Q: The target is a recombinase-like domain-containing protein, with this sequence: MPPTPYLEIHQSRTHEPTPYEIRLARTLEEIFTHVGHELPDVVAGLNDRQVRTPDGEPWTERSFRDEMHRLGA

The starting binder is an antibody Fv: VH: QVQLVQSGAEVKKPGSSVKVSCKASGGFKRFAIMNWVRQAPGQGLEWMGGIITIKGTANYAQKFQGRVTITADKSTSTAYMELSSLRSEDTAVYYCARLQLYEYGSGWTLAVWGQGTTVTVSS VL: QSVLTQPPSASGTPGQRVTISCSGSSSNIGSSAVNWYQQLPGTAPKLLIYDNDERPSGVPDRFSGSKSGTSASLAISGLQSEDEADYYCAASDGSLGALVFGGGIKLTVL

Predicted starting complex, target first:
């Protein structure tokens, strides 16, 4: 029988959140709990924690809004 | 577009638990922020907590800390709220709602709501 | 009880303008955008106003919102019978780490 680990690893990559998405989600949970929910506060919180866009840039309110719409939030 | 469809009404005894489901019929998307709000009969809306579905760690209102568990299953696009140690004052309609940034707005809104799930706690 | 304070009821006659108030604090309305939700009898709440004064698609322009300091207002001009509902203000509260609502105001159209 083919070993489960190979197939699971491959499917895991296609169905799993990316490291970027995990870091973004964890950081947003922390910001929501301790800083605030307003877009300027969220953007400032991400940048202060050096969480960057996929292109490696600091967040702006516009880039964050665009990314949230792309991710479905 | 997206509809939130909740599980059916429940009648529970004091001391038991209830788990309400909320399915996004169009799917989550990778980054849904799902919230739970309840409304006791004749009362106002009360936020219970929320979860970013991709990460799975929930945030709770202090009043419910220790009794509520909010989870999400990405594979079924379903969020859950479980409330334990039920009391008669937990009788309410329980709503799920999706938190979103509305187009050029600067704040988060509960833009999409489920139909509500009535939970009755009676002895 | 509710973190944001609303009067419990208001009334008006068709065609009138009604203003519904919402009072909060510096930790919520004073620092966060205000949303308004309409709840028709027996239904789930619906987003009516977001970001203090913006209307979602499909909400008539006779609904308008405003915010000043730690208070917010919802105005309904040209009042209609279908406007009879409960109205809730809402905001984030940074001190509580929570979303907070007003107690709701029952609007009756006479």
């Amino acid at each position: 029988m083919p070993p489960t680990p190979y197939l699971e690893i491959h499917q895991s990559r296609t169905h799993e959140p990316t490291p970027y998405e995990i870091r973004l989600a964890r950081t947003l949970e922390e910001i929501f709990t301790h800083v605030g929910h307003e877009l300027p506060d969220v953007v400032a919180g991400l940048n202060d924690r050096q969480v960057r866009t996929p292109d490696g840039e600091p967040w702006t309110e516009r880039s964050f809004r665009d990314e949230m719409h792309r991710l479905g939030a | 577009q997206v509809q939130l469809v909740q599980s059916g009404a429940e009648v529970k005894k004091p001391g038991s638990s209830v788990k309400v489901s909320c399915k996004a019929s169009g799917g989550f998307k990778r980054f849904a922020i799902m919230n739970w709000v309840r409304q006791a009969p004749g009362q106002g809306l009360e936020w219970m907590g929320g979860i970013i579905t991709i990460k799975g760690t929930a945030n709770y209102a202090q009043k419910f800390q220790g009794r509520v568990t909010i989870t999400a299953d990405k594979s079924t696009s379903t969020a859950y709220m479980e409330l334990s140690s039920l009391r008669s004052e937990d009788t309410a309609v329980y709503y799920c709602a999706r938190l979103q940034l509305y187009e050029y707005g600067s704040g988060w809104t509960l833009a999409v709501w489920g139909q509500g799930t009535t939970v009755t706690v009676s002895s | 009880q509710s973190v944001l304070t609303q009067p419990p009821s208001a009334s008006g006659t068709p065609g009138q303008r009604v203003t519904i108030s919402c009072s909060g604090s510096s930790s919520n309305i004073g620092s966060s955008a205000v949303n308004w939700y309409q709840q028709l009898p027996g239904t789930a709440p619906k987003l009516l106003i977001y970001d203090n004064d913006e209307r979602p698609s499909g909400v008539p322009d006779r609904f308008s919102g405003s915010k000043s300091g730690t208070s917010a207002s919802l105005a309904i001009s040209g009042l209609q019978s279908e406007d009879e509902a409960d109205y809730y203000c809402a905001a984030s509260d940074g001190s509580l780490g929570a979303l907070v609502f007003g107690g709701g105001i029952k609007l009756t159209v006479l």

What is the site like?

A: It is mostly helical, with loops at Glu16 to Thr18 and Gly36 to Glu38, and it mixes hydrophobic and charged side chains. Every structure and change in binding here is computed, not measured. Binder residues carry H: or L: for the heavy or light chain, target residues have no prefix, and numbering is sequential along each chain. Each variant is compared with the reference, the best design so far.

Q: The start has no reliable pose to read contacts from. Does H:p.Leu99Asn with L:p.Ser31Arg do anything to predicted binding at all?

A: Yes, it is predicted to weaken it, so the start remains the reference. This variant, altered in CDR-H3 and CDR-L1, has no reliable pose either, so contacts cannot explain the result.

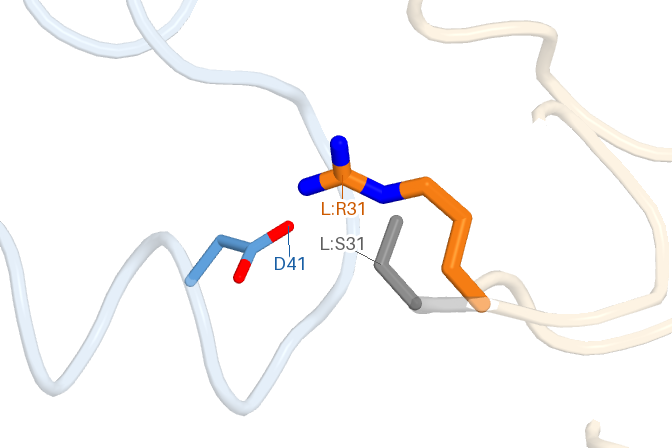
L:p.Ser31Arg is shown with target Asp41, with the old side chain in gray, the new one in orange and the target in blue. These views use one predicted model apiece and draw its polar contacts as dashes; only those that persist from model to model count as bonds in the text.

Q: H:Phe31 in CDR-H1 likewise has no assignable contacts. Does H:p.Phe31Leu leave predicted binding unchanged?

A: No, it goes up sharply in the predictions, and this variant becomes the reference. H:Leu31 rests against Leu71, and their backbones form a hydrogen bond. The smaller aliphatic side chain may fit this hydrophobic spot better than a ring, letting the backbones meet.

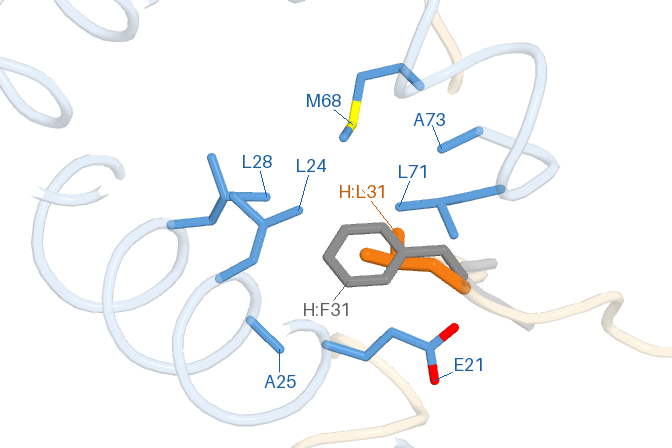
H:p.Phe31Leu is shown with target residues including Leu24, Leu28, Met68 and Leu71.

Q: L:Ala33 in CDR-L1 hydrogen-bonds to Glu38 through its backbone, and L:Gly94 in CDR-L3 has no consistent contact. I only have budget for expected improvements. Does L:p.Ala33Ser with L:p.Gly94Arg qualify?

A: It qualifies; predicted binding rises greatly, and both changes enter the reference. L:Ser33 keeps the backbone bond and adds a side-chain hydrogen bond to Glu38. L:Arg94 forms a salt bridge with Asp41 and a hydrogen bond to the Val35 backbone. A hydroxyl and a positive charge plausibly suit this acidic patch, though this variant cannot divide the credit.

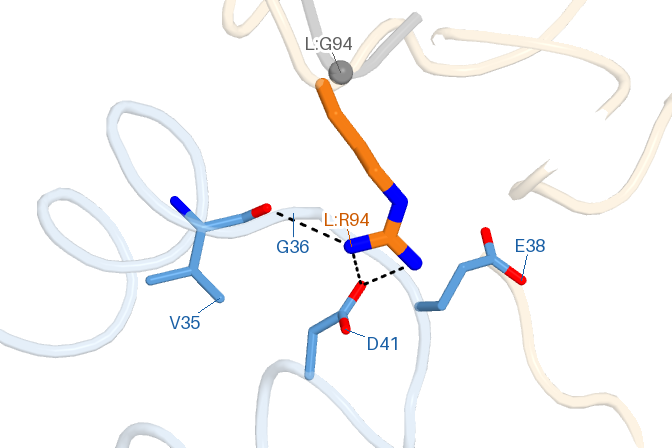
L:p.Gly94Arg is shown with target Val35, Gly36, Glu38 and Asp41.

Q: The H:Gly105 backbone in CDR-H3 hydrogen-bonds to Arg65, L:Ser32 lies against Glu38, and L:Ala98 grazes His37. What is the expected outcome of combining H:p.Gly105Ser, L:p.Ser32Gly and L:p.Ala98Thr?

A: Probably unchanged binding in the model, so the reference stays. H:Ser105 keeps the backbone bond, while L:Gly32 and L:Thr98 only brush Glu38 and His37, respectively. Elsewhere, H:Gln100 meets Ala73 and L:Ser92 hydrogen-bonds to Glu38, with no net benefit.

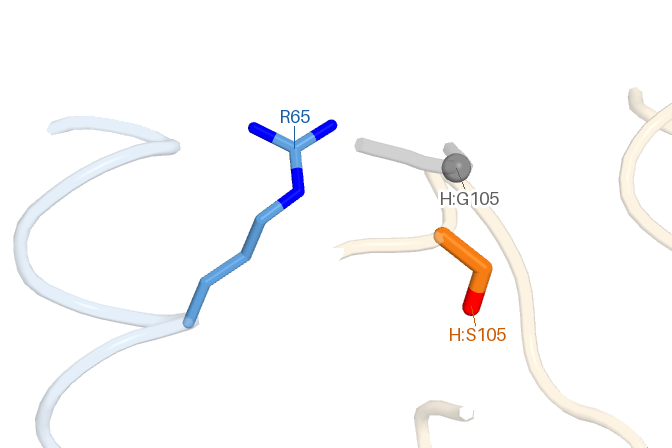
H:p.Gly105Ser is shown with target Arg65.

Q: H:Leu99 skims Ala73, while L:Arg94 holds Val35 and Asp41. How is H:p.Leu99Ile with L:p.Arg94Leu expected to compare with the reference?

A: Predicted binding is likely impaired, and neither change is kept. H:Ile99 has no lasting contact, and L:Leu94 only grazes Val35 and Gly36. H:Gly107 gains a backbone bond with His37, but hydrogen bonds to Glu29, Leu39 and Arg65 disappear, and L:Asp51 comes near the similarly charged Glu38. The lost salt bridge is a plausible cause, though it is not isolated.

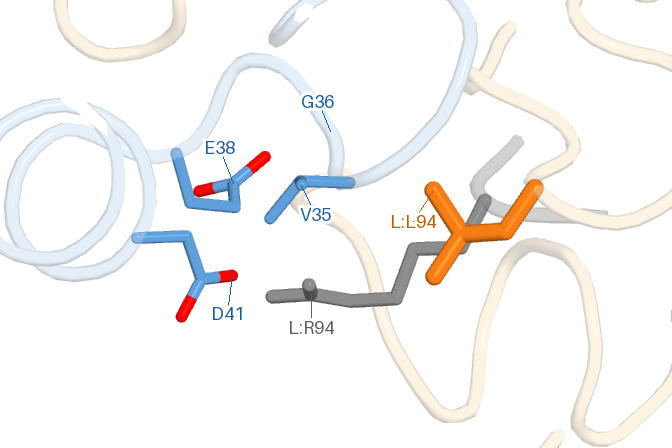
L:p.Arg94Leu is shown with target Val35, Gly36, Glu38 and Asp41.

Q: L:Ser32 sits against Glu38. Is the L:p.Ser32Tyr variant predicted to bind worse?

A: Yes, much worse in the model, and it is dropped. The tyrosine lies against Gly36 and His37, and the binder shifts, losing the Asp41 salt bridge and hydrogen bonds to Glu29 and Arg65. The ring seems too large to fit without displacing the interface.

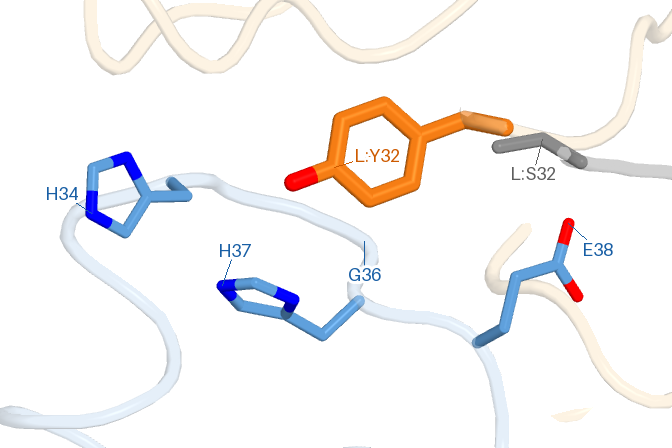
L:p.Ser32Tyr is shown with target His34, Gly36, His37 and Glu38.

Q: L:Ser92 in CDR-L3 rests on His37. Does L:p.Ser92Asp affect predicted binding at all?

A: Yes, it is predicted to weaken it, so serine stays. The aspartate keeps that contact and hydrogen-bonds to His37, but it places a negative charge near Glu38. Repulsion probably outweighs both the new bond and added heavy-chain packing against Leu24, Leu28 and Ala73.

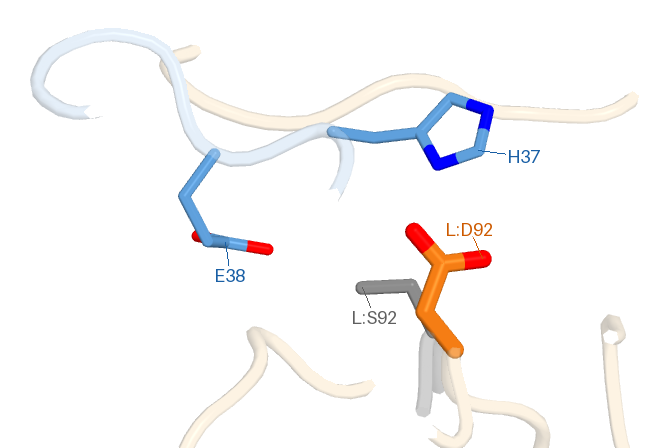
L:p.Ser92Asp is shown with target His37 and Glu38.

Q: L:Ser33 hydrogen-bonds to Glu38 through both backbone and side chain. Does L:p.Ser33Tyr leave predicted binding unchanged?

A: Yes, it is computed to be about the same, and the reference stands. Tyrosine keeps the backbone bond and leans on Glu38, while H:Tyr102 gains contacts from His37 to Leu39. Either the serine's side-chain bond matters little or the new contacts make up for it.

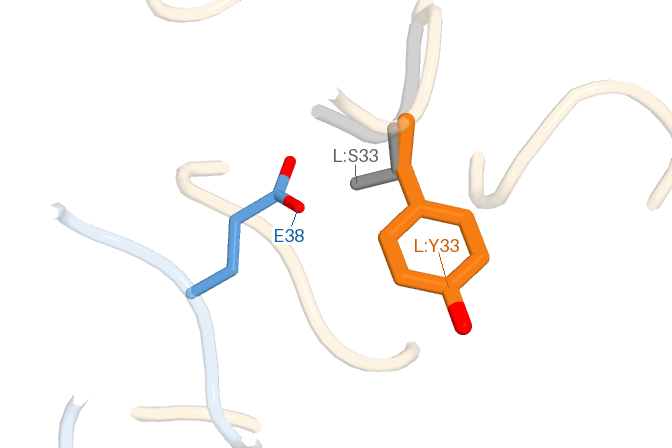
L:p.Ser33Tyr is shown with target Glu38.

Q: H:Tyr104 in CDR-H3 brushes Arg65, and L:Arg94 engages Val35 and Asp41. On a budget for expected improvements only, does H:p.Tyr104Phe with L:p.Arg94Ser qualify?

A: It doesn't; predicted binding falls steeply. H:Phe104 makes no stable contact, L:Ser94 merely skims Val35, and heavy-chain hydrogen bonds to Thr14 and Glu29 are lost. A short, neutral serine cannot replace the salt bridge, which may explain the fall, although either change could contribute.

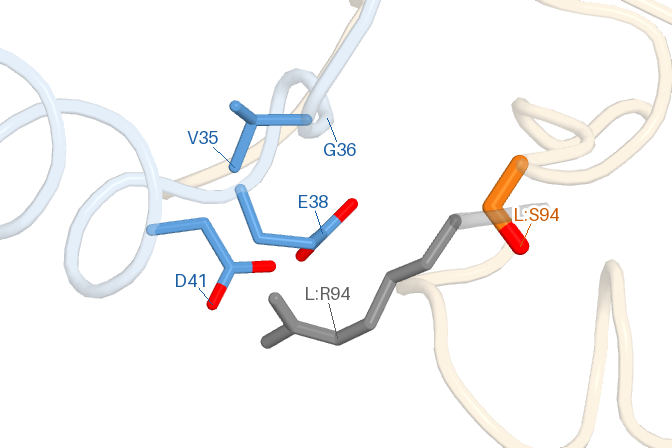
L:p.Arg94Ser is shown with target Val35, Gly36, Glu38 and Asp41.

Q: H:Arg30 in CDR-H1 forms a salt bridge with Glu21, hydrogen-bonds to the Thr14 and Glu16 backbones, and meets Leu71 through packing and a backbone bond. H:Leu99 grazes Ala73, as H:Tyr104 does Arg65. What is expected of H:p.Arg30Asn, H:p.Leu99Pro and H:p.Tyr104Leu together?

A: Probably greatly diminished binding in the model, so none is kept. No dependable pose remains to show why. Losing arginine's charge and reach could matter, as could proline's constraint on the CDR-H3 backbone.

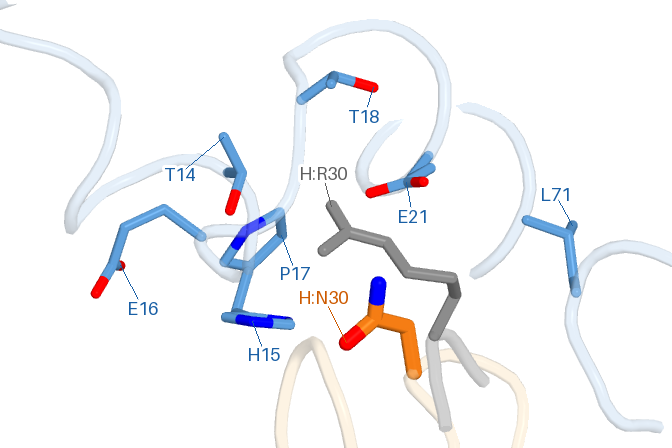
H:p.Arg30Asn is shown with the variant laid onto the reference pose, near target residues including Thr14, Glu16, Glu21 and Leu71.

Q: L:Ser32 contacts Glu38, and L:Ala98 just reaches His37. What is the expected outcome of L:p.Ser32Ile with L:p.Ala98Arg relative to the reference?

A: Predicted binding is likely comparable, and the reference is retained. L:Ile32 still lies against Glu38, so some extra bulk seems tolerable there, while L:Arg98 finds no regular partner. The heavy chain gains contacts with Ala25, Arg26 and Ala73, perhaps offsetting lost packing on Ile22 and the lost hydrogen bonds from H:Thr57 to Glu29.

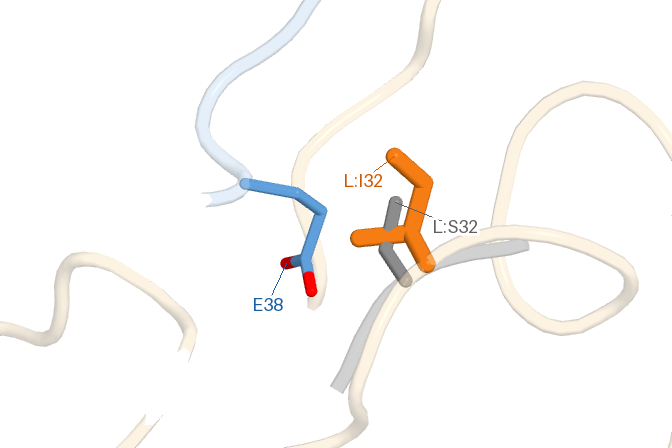
L:p.Ser32Ile is shown with target Glu38.

Q: L:Arg94 bonds to Asp41 and the Val35 backbone. Is a variant with only L:p.Arg94Phe predicted to bind worse?

A: Yes, far worse by prediction, so arginine stays. Phenylalanine hardly reaches Val35 and supplies neither polar interaction. H:Gln100 gains contact with Ala73, and H:Thr57 loses a hydrogen bond to Glu29. This isolated change suggests that hydrophobic bulk cannot stand in for arginine's charge and hydrogen bonding.

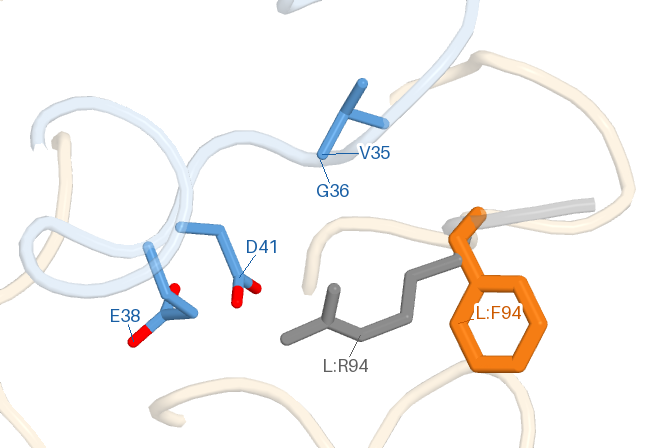
L:p.Arg94Phe is shown with target Val35, Gly36, Glu38 and Asp41.

Q: Starting from those same bonds to Val35 and Asp41, does L:p.Arg94Tyr do anything to predicted binding?

A: Yes, it is predicted to weaken it severely, and it is set aside. Tyrosine also just grazes Val35, and the H:Thr57 bond to Glu29 is lost again. Adding a hydroxyl to the ring apparently does not compensate for the missing charge.

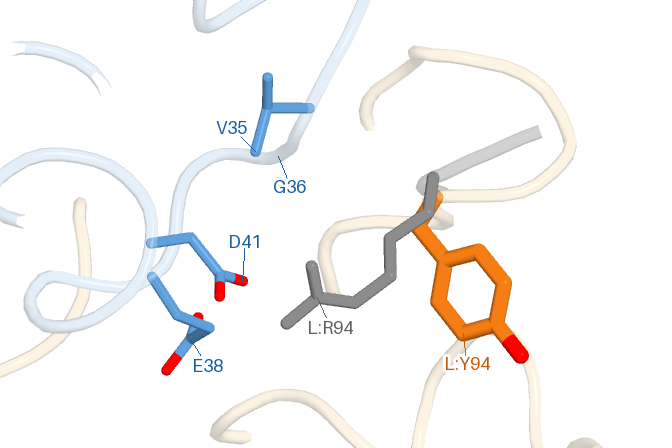
L:p.Arg94Tyr is shown with target Val35, Gly36, Glu38 and Asp41.

Q: H:Arg30 contacts Thr14, Glu16, Glu21 and Leu71, and L:Arg94 contacts Val35 and Asp41. Does H:p.Arg30Asn with L:p.Arg94Gly leave predicted binding unchanged?

A: No, computed binding drops sharply, and the reference holds. H:Asn30 keeps the Leu71 backbone bond and touches and hydrogen-bonds to Glu21, while L:Gly94 has no persistent contact. CDR-H1 gains some packing, but hydrogen bonds to Glu29 and Ala73 vanish. The missing salt bridges are a likely cause, though replacing L:Arg94 could account for the drop by itself.

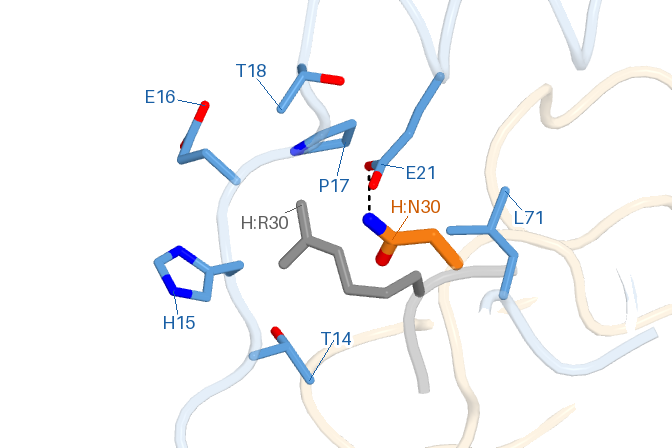
H:p.Arg30Asn is shown with target residues including Thr14, Glu16, Glu21 and Leu71.

Q: H:Lys55 in CDR-H2 sits near the similarly charged Arg26, and the H:Gly105 backbone bonds to Arg65. H:Trp108 in CDR-H3 nestles against Phe32, His37, Phe64 and Met68 and hydrogen-bonds to the His37 backbone. Do H:p.Lys55Val, H:p.Gly105Ser and H:p.Trp108Phe together qualify for my improvements-only budget?

A: They qualify; predicted binding goes up, and this variant becomes the reference. H:Val55 lies against Ala25 and Arg26, and H:Ser105 keeps the backbone bond. H:Phe108 contacts only His37, but H:Tyr102 now meets Phe32 and His37 and bonds to the His37 backbone. Some contacts with Thr14, Ile22 and Glu29 are lost. Relieving repulsion at Arg26 may help while H:Tyr102 fills in for the tryptophan, but no change is isolated.

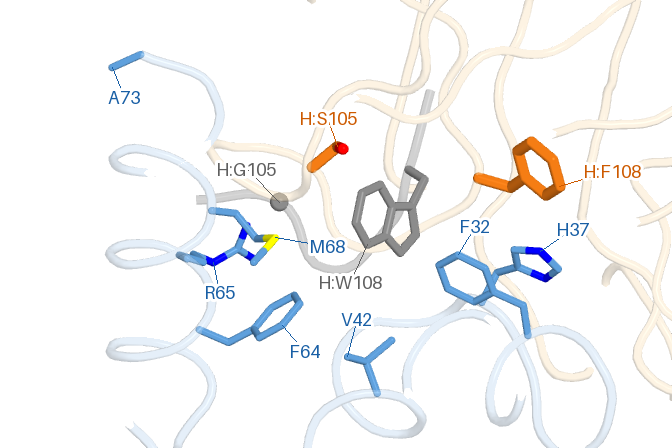
H:p.Trp108Phe and H:p.Gly105Ser are shown with target residues including Phe32, His37, Phe64, Arg65 and Met68.

Q: Which design ranks best overall?

A: That variant, which carries H:p.Phe31Leu, H:p.Lys55Val, H:p.Gly105Ser, H:p.Trp108Phe, L:p.Ala33Ser and L:p.Gly94Arg. It is predicted to bind far better than the start, with a confidently modelled interface. Its sequence is: VH: QVQLVQSGAEVKKPGSSVKVSCKASGGFKRLAIMNWVRQAPGQGLEWMGGIITIVGTANYAQKFQGRVTITADKSTSTAYMELSSLRSEDTAVYYCARLQLYEYSSGFTLAVWGQGTTVTVSS VL: QSVLTQPPSASGTPGQRVTISCSGSSSNIGSSSVNWYQQLPGTAPKLLIYDNDERPSGVPDRFSGSKSGTSASLAISGLQSEDEADYYCAASDRSLGALVFGGGIKLTVL

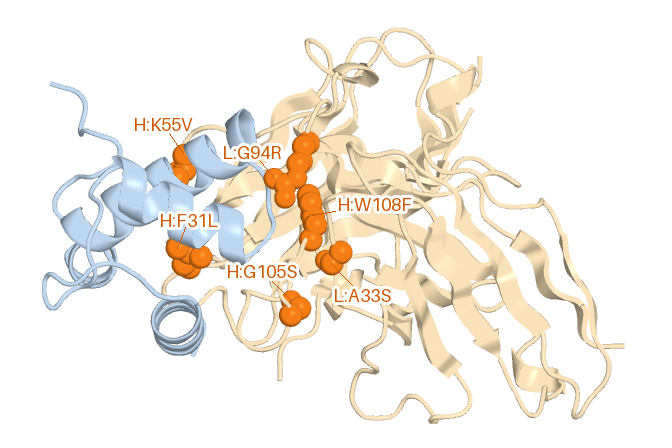
The whole complex is shown with the target in pale blue, the binder in pale orange and the side chains that differ from the start as orange spheres.

Q: What does this target want from a binder?

A: The predictions most clearly favor L:Arg94, whose long, positive side chain reaches Asp41 and the Val35 backbone, and aliphatic H:Leu31 over phenylalanine beside Leu71. H:Arg30 pairs with Glu21 and looks worth keeping, though its contribution is never isolated. In the best model, hydrophobic H:Ile52, H:Ile54 and H:Val55 cover the helix around Ala25, while aromatic H:Tyr102 lies against Phe32, His37, Leu39 and Phe64.

The predictions tolerate serine or tyrosine at L:33 and glycine or serine at H:105, where the backbone bonds persist. They disfavor neutral replacements for L:Arg94, a negative charge at L:92 beside Glu38, and tyrosine's large ring at L:32. Less certainly, they favor keeping leucine at H:99 and keeping positive charge away from Arg26.